# Mutating an antibody Fv against a Mor domain protein

A tyrosine in a loop of the target, a Mor transcription activator domain-containing protein, stood out at the starting interface, ringed by side chains of the antibody's heavy chain (HC). The light chain (LC) met a neighboring patch of tyrosines and charged residues. All structures and binding effects here came from computation, not measurement.

Target sequence: MSYKKAIHILPEELLELIQEYVDGECIYIPRKSNNKKEWGSNTPTREELSIRNMQIYEDYQVGYDLQYLSEKYYLSLKSIQRIVLQEKRKDI

Starting Fv: VH: QVQLQESGPGLVKPSQTLSLTCSFSGFSLGYILSFIGWIRQPSGKGLEWLAHILLFGKEHYNPSLKSRLTISKDTSKNQVSLKITSVTAADTAVYFCAHGRQPYSSFDYWGQGTLVTVSS VL: DIQMTQSTSSLSASVGDRVTITCRASQSVYRDFNWYQQKPGKAVKLLIYYVNRLQSGVPSRFSGSGSGTDYTLTISSLQQEDFATYFCQQDYGGLYTFGQGTKLEIK

Computed backbone of the complex, before any changes:
Amino acid sequence: MSYKKAIHILPEELLELIQEYVDGECIYIPRKSNNKKEWGSNTPTREELSIRNMQIYEDYQVGYDLQYLSEKYYLSLKSIQRIVLQEKRKDI
Amino acid sequence: QVQLQESGPGLVKPSQTLSLTCSFSGFSLGYILSFIGWIRQPSGKGLEWLAHILLFGKEHYNPSLKSRLTISKDTSKNQVSLKITSVTAADTAVYFCAHGRQPYSSFDYWGQGTLVTVSS
Amino acid sequence: DIQMTQSTSSLSASVGDRVTITCRASQSVYRDFNWYQQKPGKAVKLLIYYVNRLQSGVPSRFSGSGSGTDYTLTISSLQQEDFATYFCQQDYGGLYTFGQGTKLEIK
Repeated sequence: MSYKKAIHILPEELLELIQEYVDGECIYIPRKSNNKKEWGSNTPTREELSIRNMQIYEDYQVGYDLQYLSEKYYLSLKSIQRIVLQEKRKDI
Repeated sequence: QVQLQESGPGLVKPSQTLSLTCSFSGFSLGYILSFIGWIRQPSGKGLEWLAHILLFGKEHYNPSLKSRLTISKDTSKNQVSLKITSVTAADTAVYFCAHGRQPYSSFDYWGQGTLVTVSS
Repeated sequence: DIQMTQSTSSLSASVGDRVTITCRASQSVYRDFNWYQQKPGKAVKLLIYYVNRLQSGVPSRFSGSGSGTDYTLTISSLQQEDFATYFCQQDYGGLYTFGQGTKLEIK
């Protein structure tokens, strides 16, 4: 059995959400059920994550404070700040 | 195509526990902040949000009712359940389940609702 | 708690009219504001989210506007199928509250 690095497989936002529960540890992710309709049967695309980041930046531009966005999106304040900076650079 | 259907007892006696089940299908699990919520409407009155649960298990409750509410999910069955303890006539309402997607937290698809009457 | 007030409980109008329904929040909800339509015997339908964004499948005659505490739903040319009850809703701060509804009736 080999370990896979979460940062190479999982979207950053999902990884940060997982880190609210488990941080700096190895976890086992079980195989999908026979129904293939359970959690993880449809992983988020890069497009869906990009839309989420655009929505975070749109909220920032409207005047939401960063602490509120951290709570609303279930992301660390550091991740919210980084996303806002990344989206701002795309506007320039 | 998103579809939701509520299932409930129809009639419940005062002081008992009301149990509701939402069965759902058709929405994408690709957006990690998808959730199922419960909203009720007493006859001739407005809508009242009760609770919602995200696919990863985070629960949110209406604070005025939180002590009486328990929301839970069974992802293998695509079901979300709500329990309301110690019911009174004030809990008589049509109960809806609805799908939503953070961050906008709007309820974009609703079930048809199920009537629950609390009566002796 | 944030209270949502729809000052008009019932409104009469004719097919083809321009109709405006208003909603006031007890404090600023920024853009965490939505509109729903309810017809008897049918599922509740999301019309507008994030103040002014049209839900998929909703006709373009519906529009939303507002900011802070004052919000409006506009139907530019009323159709027969638009007679229903309309609810505003806020989702700011993790608490969800609805207006009491505005029933739109045929004149």

Numbering is sequential along each chain, not by an antibody scheme. Each step made one mutation in the reference, the best design so far.

## Step 1. HC position 33

With HC leucine 33 changed to methionine, the binder was predicted to bind with about unchanged strength. In CDR-H1, leucine had rested against target Tyr73 and Tyr74, while methionine kept only Tyr74. A new hydrogen bond from LC Tyr50 to the target's Gln55 backbone may have compensated. Leucine stayed.

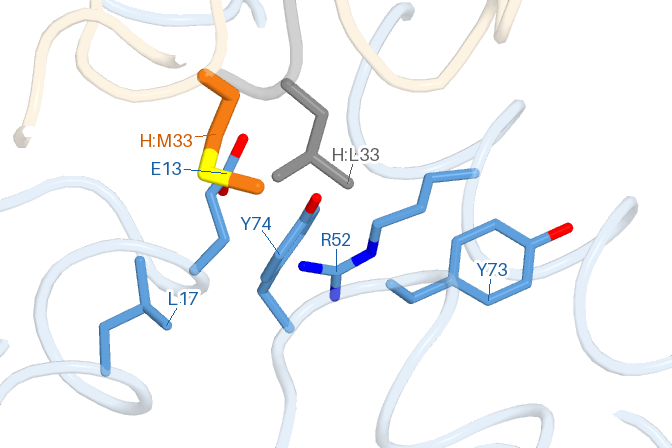
HC leucine 33 (gray) to methionine (orange), with target Arg52, Tyr73 and Tyr74 in blue. Here and below, any dashes link polar atoms that lie close in one sampled model; the text goes by what most predictions agree on, which may be fewer bonds.

## Step 2. LC position 50

Predicted binding with LC tyrosine 50 to tryptophan worsened. This CDR-L2 tyrosine had lain against target Glu58 and hydrogen-bonded to Asp59. Tryptophan is bulkier and lacks the hydroxyl, but it could not be placed reliably, leaving the cause uncertain. The mutation was dropped.

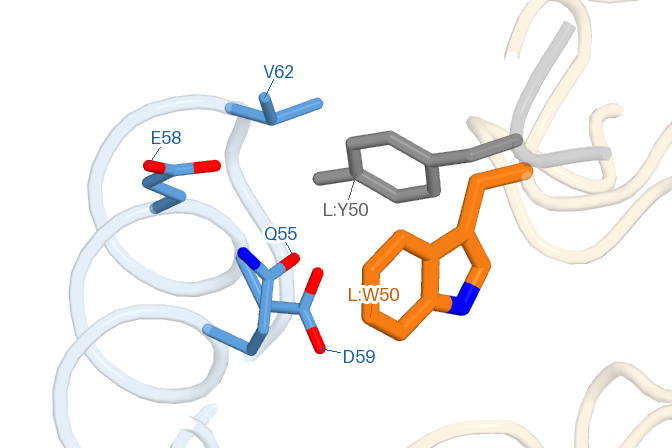
LC tyrosine 50 to tryptophan, with target Glu58 and Asp59.

## Step 3. HC position 56

The HC phenylalanine 56 to lysine variant was expected to bind less tightly than the reference. The CDR-H2 ring had contacted target Tyr74. Losing that aromatic pairing may have mattered, although the lysine model was too uncertain to tell. Phenylalanine remained.

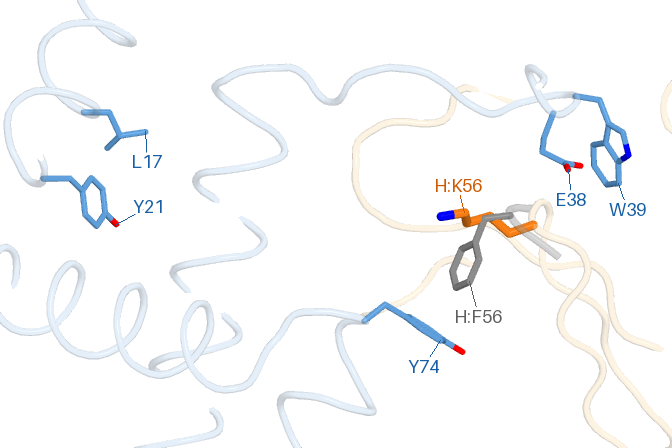
HC phenylalanine 56 to lysine, with target Tyr21, Trp39 and Tyr74.

## Step 4. HC position 32

HC isoleucine 32 to phenylalanine rendered the binder more potent in the prediction. Isoleucine, in CDR-H1, had only grazed target Pro44. Phenylalanine settled against Pro44 and Leu49, and HC Tyr31 gained contact with target Glu48. The larger ring probably reached nonpolar surface that isoleucine could not. This became the reference.

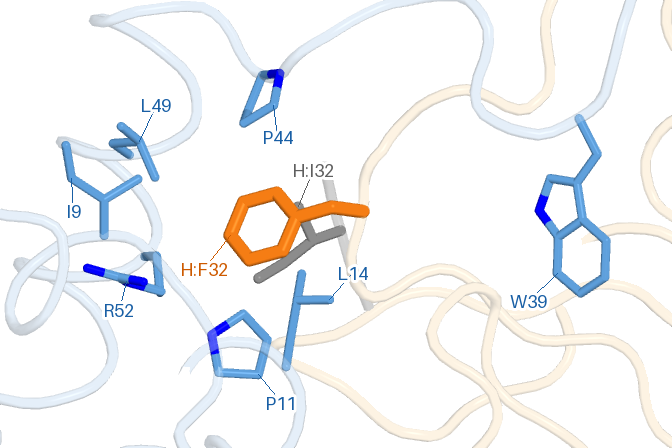
HC isoleucine 32 to phenylalanine, with target Pro44, Leu49 and Arg52.

## Step 5. HC position 54

For this binder, HC leucine 54 to valine hindered modelled binding. Both CDR-H2 residues touched target Tyr74, but with valine, HC Phe56 lost its own contact there. The shorter, beta-branched side chain may have disturbed the packing around that ring, outweighing a new hydrogen bond from LC Tyr50 to target Gln55. Leucine was retained.

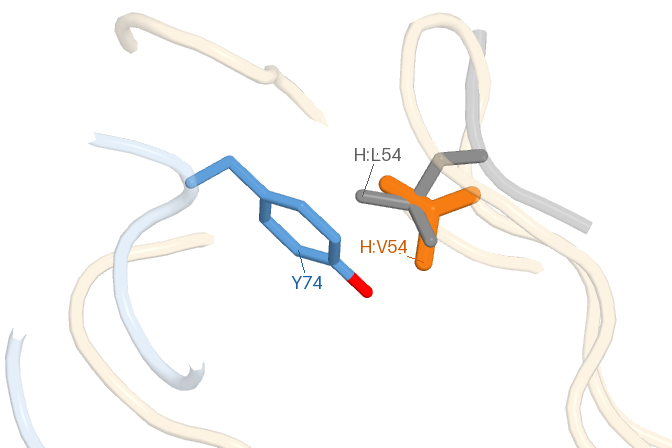
HC leucine 54 to valine, with target Tyr74.

## Step 6. HC position 102

Bearing HC glutamine 102 to arginine, the binder had about the same computed strength. The CDR-H3 glutamine had hydrogen-bonded to the target's Lys72 backbone, whereas arginine found no lasting partner. HC Thr75 also parted from target Trp39, and HC Tyr104 stopped packing against target Gln55. These losses left the neutral result unexplained. Glutamine stayed.

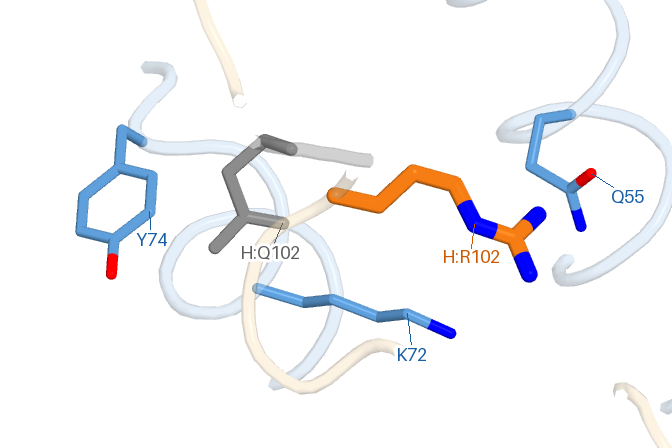
HC glutamine 102 to arginine, with target Gln55, Lys72 and Tyr74.

## Step 7. HC position 56

The HC phenylalanine 56 to tyrosine variant was predicted to bind far less tightly. Phenylalanine had touched target Pro11 and Tyr74; tyrosine instead met target Tyr21, hydrogen-bonding through its own backbone. HC Phe32 lost target Leu49, and HC Ser34 lost a hydrogen bond to target Trp39. The added hydroxyl may have suited the original niche poorly and shifted the loops. The mutation was discarded.

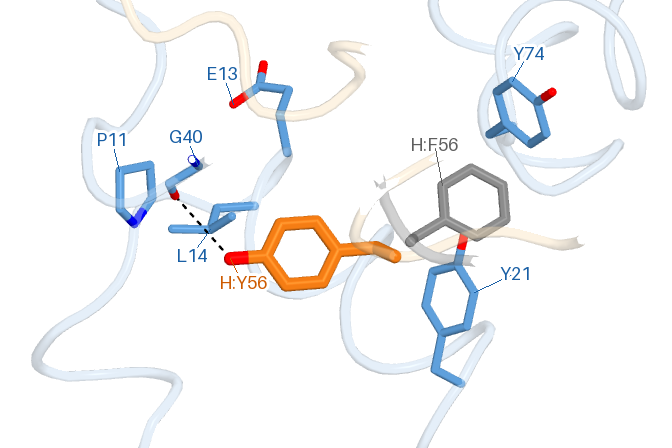
HC phenylalanine 56 to tyrosine, with target Pro11, Tyr21 and Tyr74.

## Step 8. LC position 32

LC aspartate 32 to glutamate left the binder less potent in the model. The CDR-L1 aspartate had hydrogen-bonded to target Tyr64 and Tyr68 and formed a salt bridge with Lys72. Glutamate kept the bridge but lost the Tyr68 bond and its backbone bond to Tyr64. Its longer side chain also brought negative charge near target Asp59, probably causing repulsion. Aspartate remained.

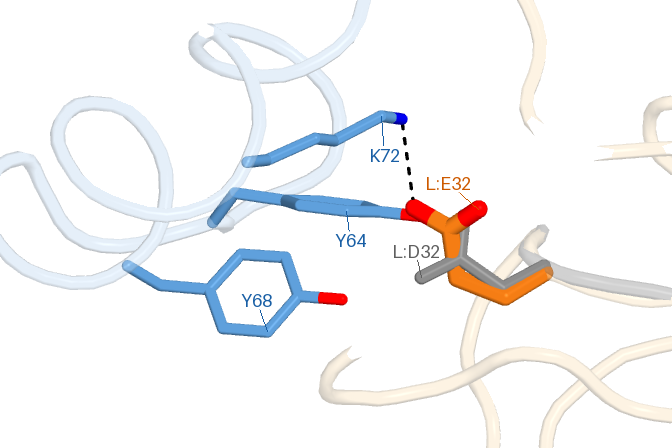
LC aspartate 32 to glutamate, with target Tyr64, Tyr68 and Lys72.

## Step 9. LC position 93

LC glycine 93 to tryptophan helped predicted binding. Glycine, in CDR-L3, had offered only a backbone hydrogen bond to target Tyr68. Tryptophan instead spread across Gln67, Tyr68 and Glu71, and covering this helical surface apparently outweighed the lost bond. The mutation was carried forward.

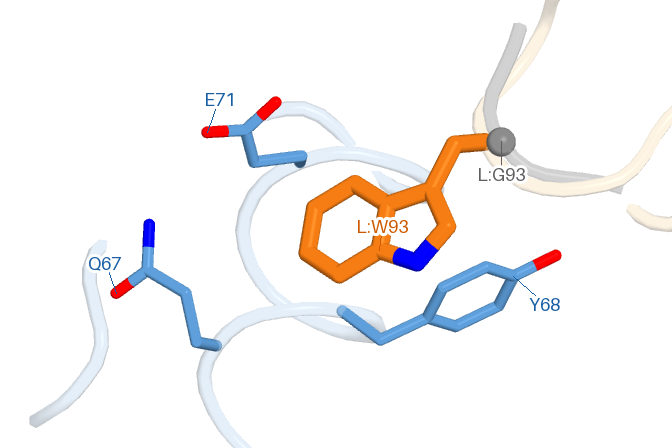
LC glycine 93 to tryptophan, with target Gln67, Tyr68 and Glu71.

## Step 10. HC position 103

With HC proline 103 changed to methionine, the binder was computed to bind more strongly. In CDR-H3, methionine kept proline's contacts with target Gln55 and Tyr73, gave up a backbone hydrogen bond to Lys72 and reached Ile51. HC Phe32 and Leu33 both gained target Arg52, though LC Tyr92 lost target Tyr64 and Tyr68. A longer, flexible nonpolar side chain plausibly fitted this helix better. This became the reference.

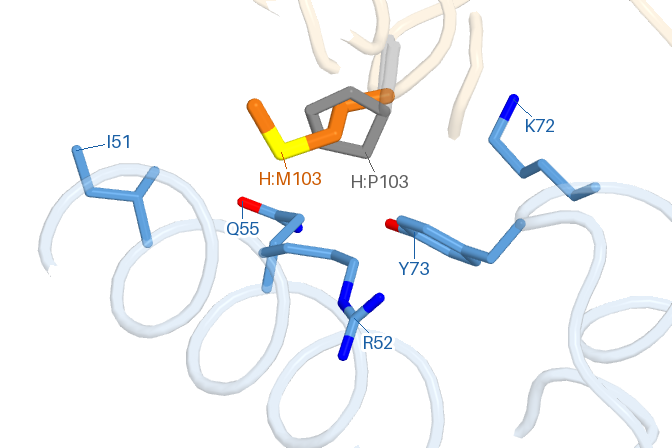
HC proline 103 to methionine, with target Ile51, Gln55 and Tyr73.

## Step 11. LC position 31

Modelled binding with LC arginine 31 to tyrosine held. Both CDR-L1 residues lay against target Val62 and Tyr64 and bonded to Tyr64 through their own backbone, suggesting that arginine's charge mattered little. Hydrogen bonds elsewhere shifted without evident net effect. Arginine stayed.

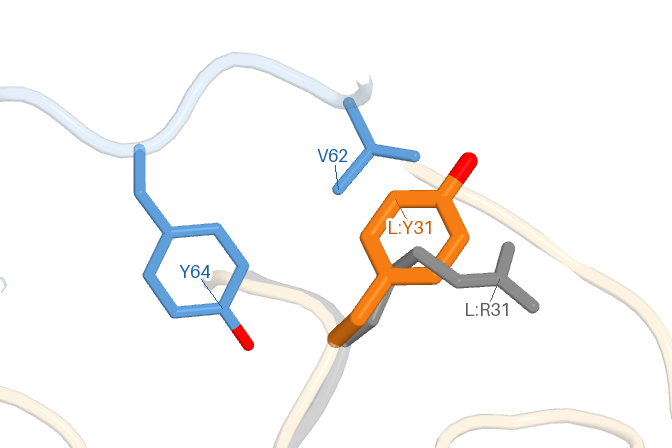
LC arginine 31 to tyrosine, with target Val62 and Tyr64.

## Step 12. LC position 32

The LC aspartate 32 to phenylalanine variant was expected to bind far less tightly than the reference. The ring touched target Tyr64 and Lys72, but the salt bridge and the hydrogen bonds to Tyr64 and Tyr68 vanished. HC Phe32 and Leu33 also lost packing. Nonpolar bulk seemingly could not replace the carboxylate's network, and aspartate was kept.

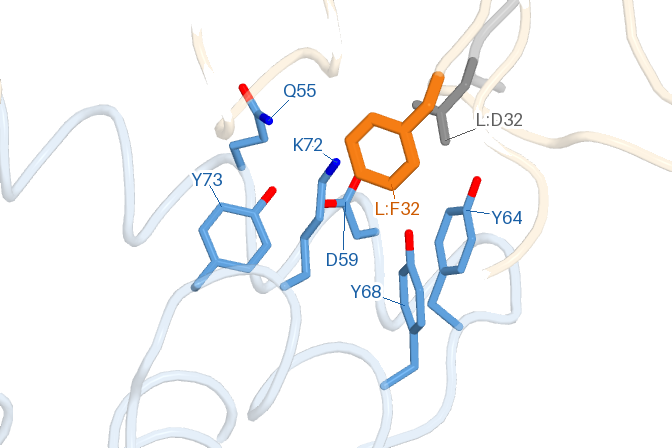
LC aspartate 32 to phenylalanine, with target Tyr64, Tyr68 and Lys72.

## Step 13. LC position 50

LC tyrosine 50 to glutamine lowered the binder's predicted potency. Glutamine preserved a hydrogen bond to target Gln55, but neither the bond to Asp59 nor the packing against Glu58. Together with the tryptophan result, this suggested that the position needed both ring and hydroxyl. Tyrosine remained.

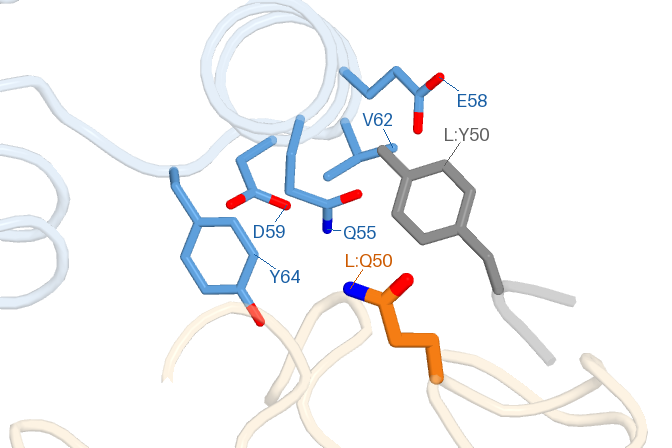
LC tyrosine 50 to glutamine, with target Gln55, Glu58 and Asp59.

## Step 14. HC position 102

HC glutamine 102 to isoleucine was roughly binding-neutral in the calculation. Glutamine's side-chain hydrogen bonds to target Tyr74 and the Lys72 backbone disappeared. Isoleucine kept its own backbone bond to Lys72 and leaned on both residues, perhaps an even exchange. The reference stood.

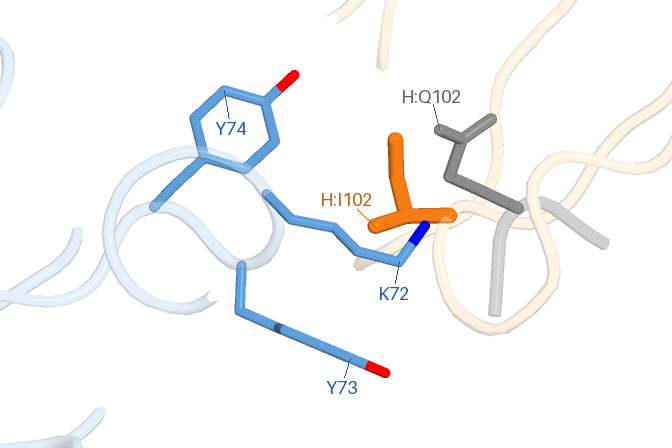
HC glutamine 102 to isoleucine, with target Lys72, Tyr73 and Tyr74.

## Step 15. HC position 31

Bearing HC tyrosine 31 to glycine, the binder was predicted to bind about as strongly as before. The CDR-H1 tyrosine had touched target Glu48, while glycine made no persistent contact, so that packing probably contributed little. Tyrosine stayed.

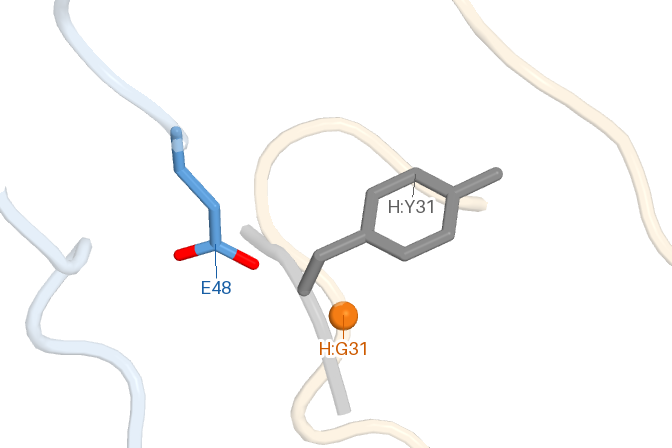
HC tyrosine 31 to glycine, with target Glu48.

## The resulting design

The best design combined HC isoleucine 32 to phenylalanine, LC glycine 93 to tryptophan and HC proline 103 to methionine. Its predicted binding was far better than the starting design's, and its interface was modelled with confidence.

Final Fv: VH: QVQLQESGPGLVKPSQTLSLTCSFSGFSLGYFLSFIGWIRQPSGKGLEWLAHILLFGKEHYNPSLKSRLTISKDTSKNQVSLKITSVTAADTAVYFCAHGRQMYSSFDYWGQGTLVTVSS VL: DIQMTQSTSSLSASVGDRVTITCRASQSVYRDFNWYQQKPGKAVKLLIYYVNRLQSGVPSRFSGSGSGTDYTLTISSLQQEDFATYFCQQDYWGLYTFGQGTKLEIK

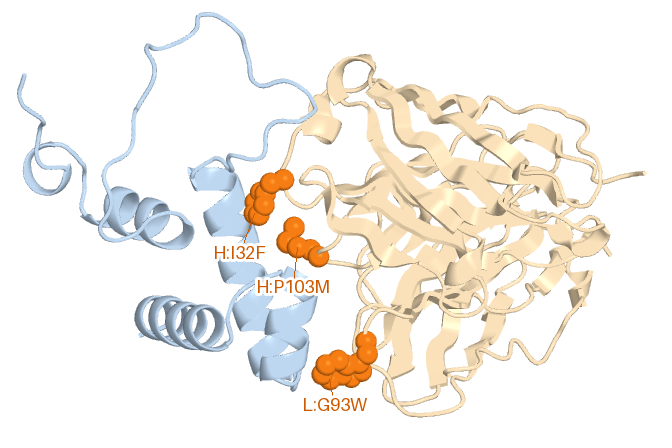
The final complex, with the target pale blue, the binder pale orange and the mutated side chains as orange spheres.

## What this target wanted

The predictions favored large, mostly nonpolar side chains where target surface lay within reach: HC Phe32 against target Pro44 and Leu49, HC Met103 against target Ile51, Gln55 and Tyr73, and LC Trp93 across target Gln67, Tyr68 and Glu71.

They also favored keeping the short carboxylate of LC Asp32 among target Tyr64, Tyr68 and Lys72, the ring and hydroxyl of LC Tyr50 at target Glu58 and Asp59, and nonpolar HC Leu54 and Phe56 around target Tyr74. HC positions 31, 33 and 102 and LC position 31 tolerated the replacements tried, without gain.

The changes to avoid, by these predictions, were charge or a hydroxyl at HC 56, shortening HC 54 to valine, lengthening or removing the acid at LC 32, and giving up either ring or hydroxyl at LC 50.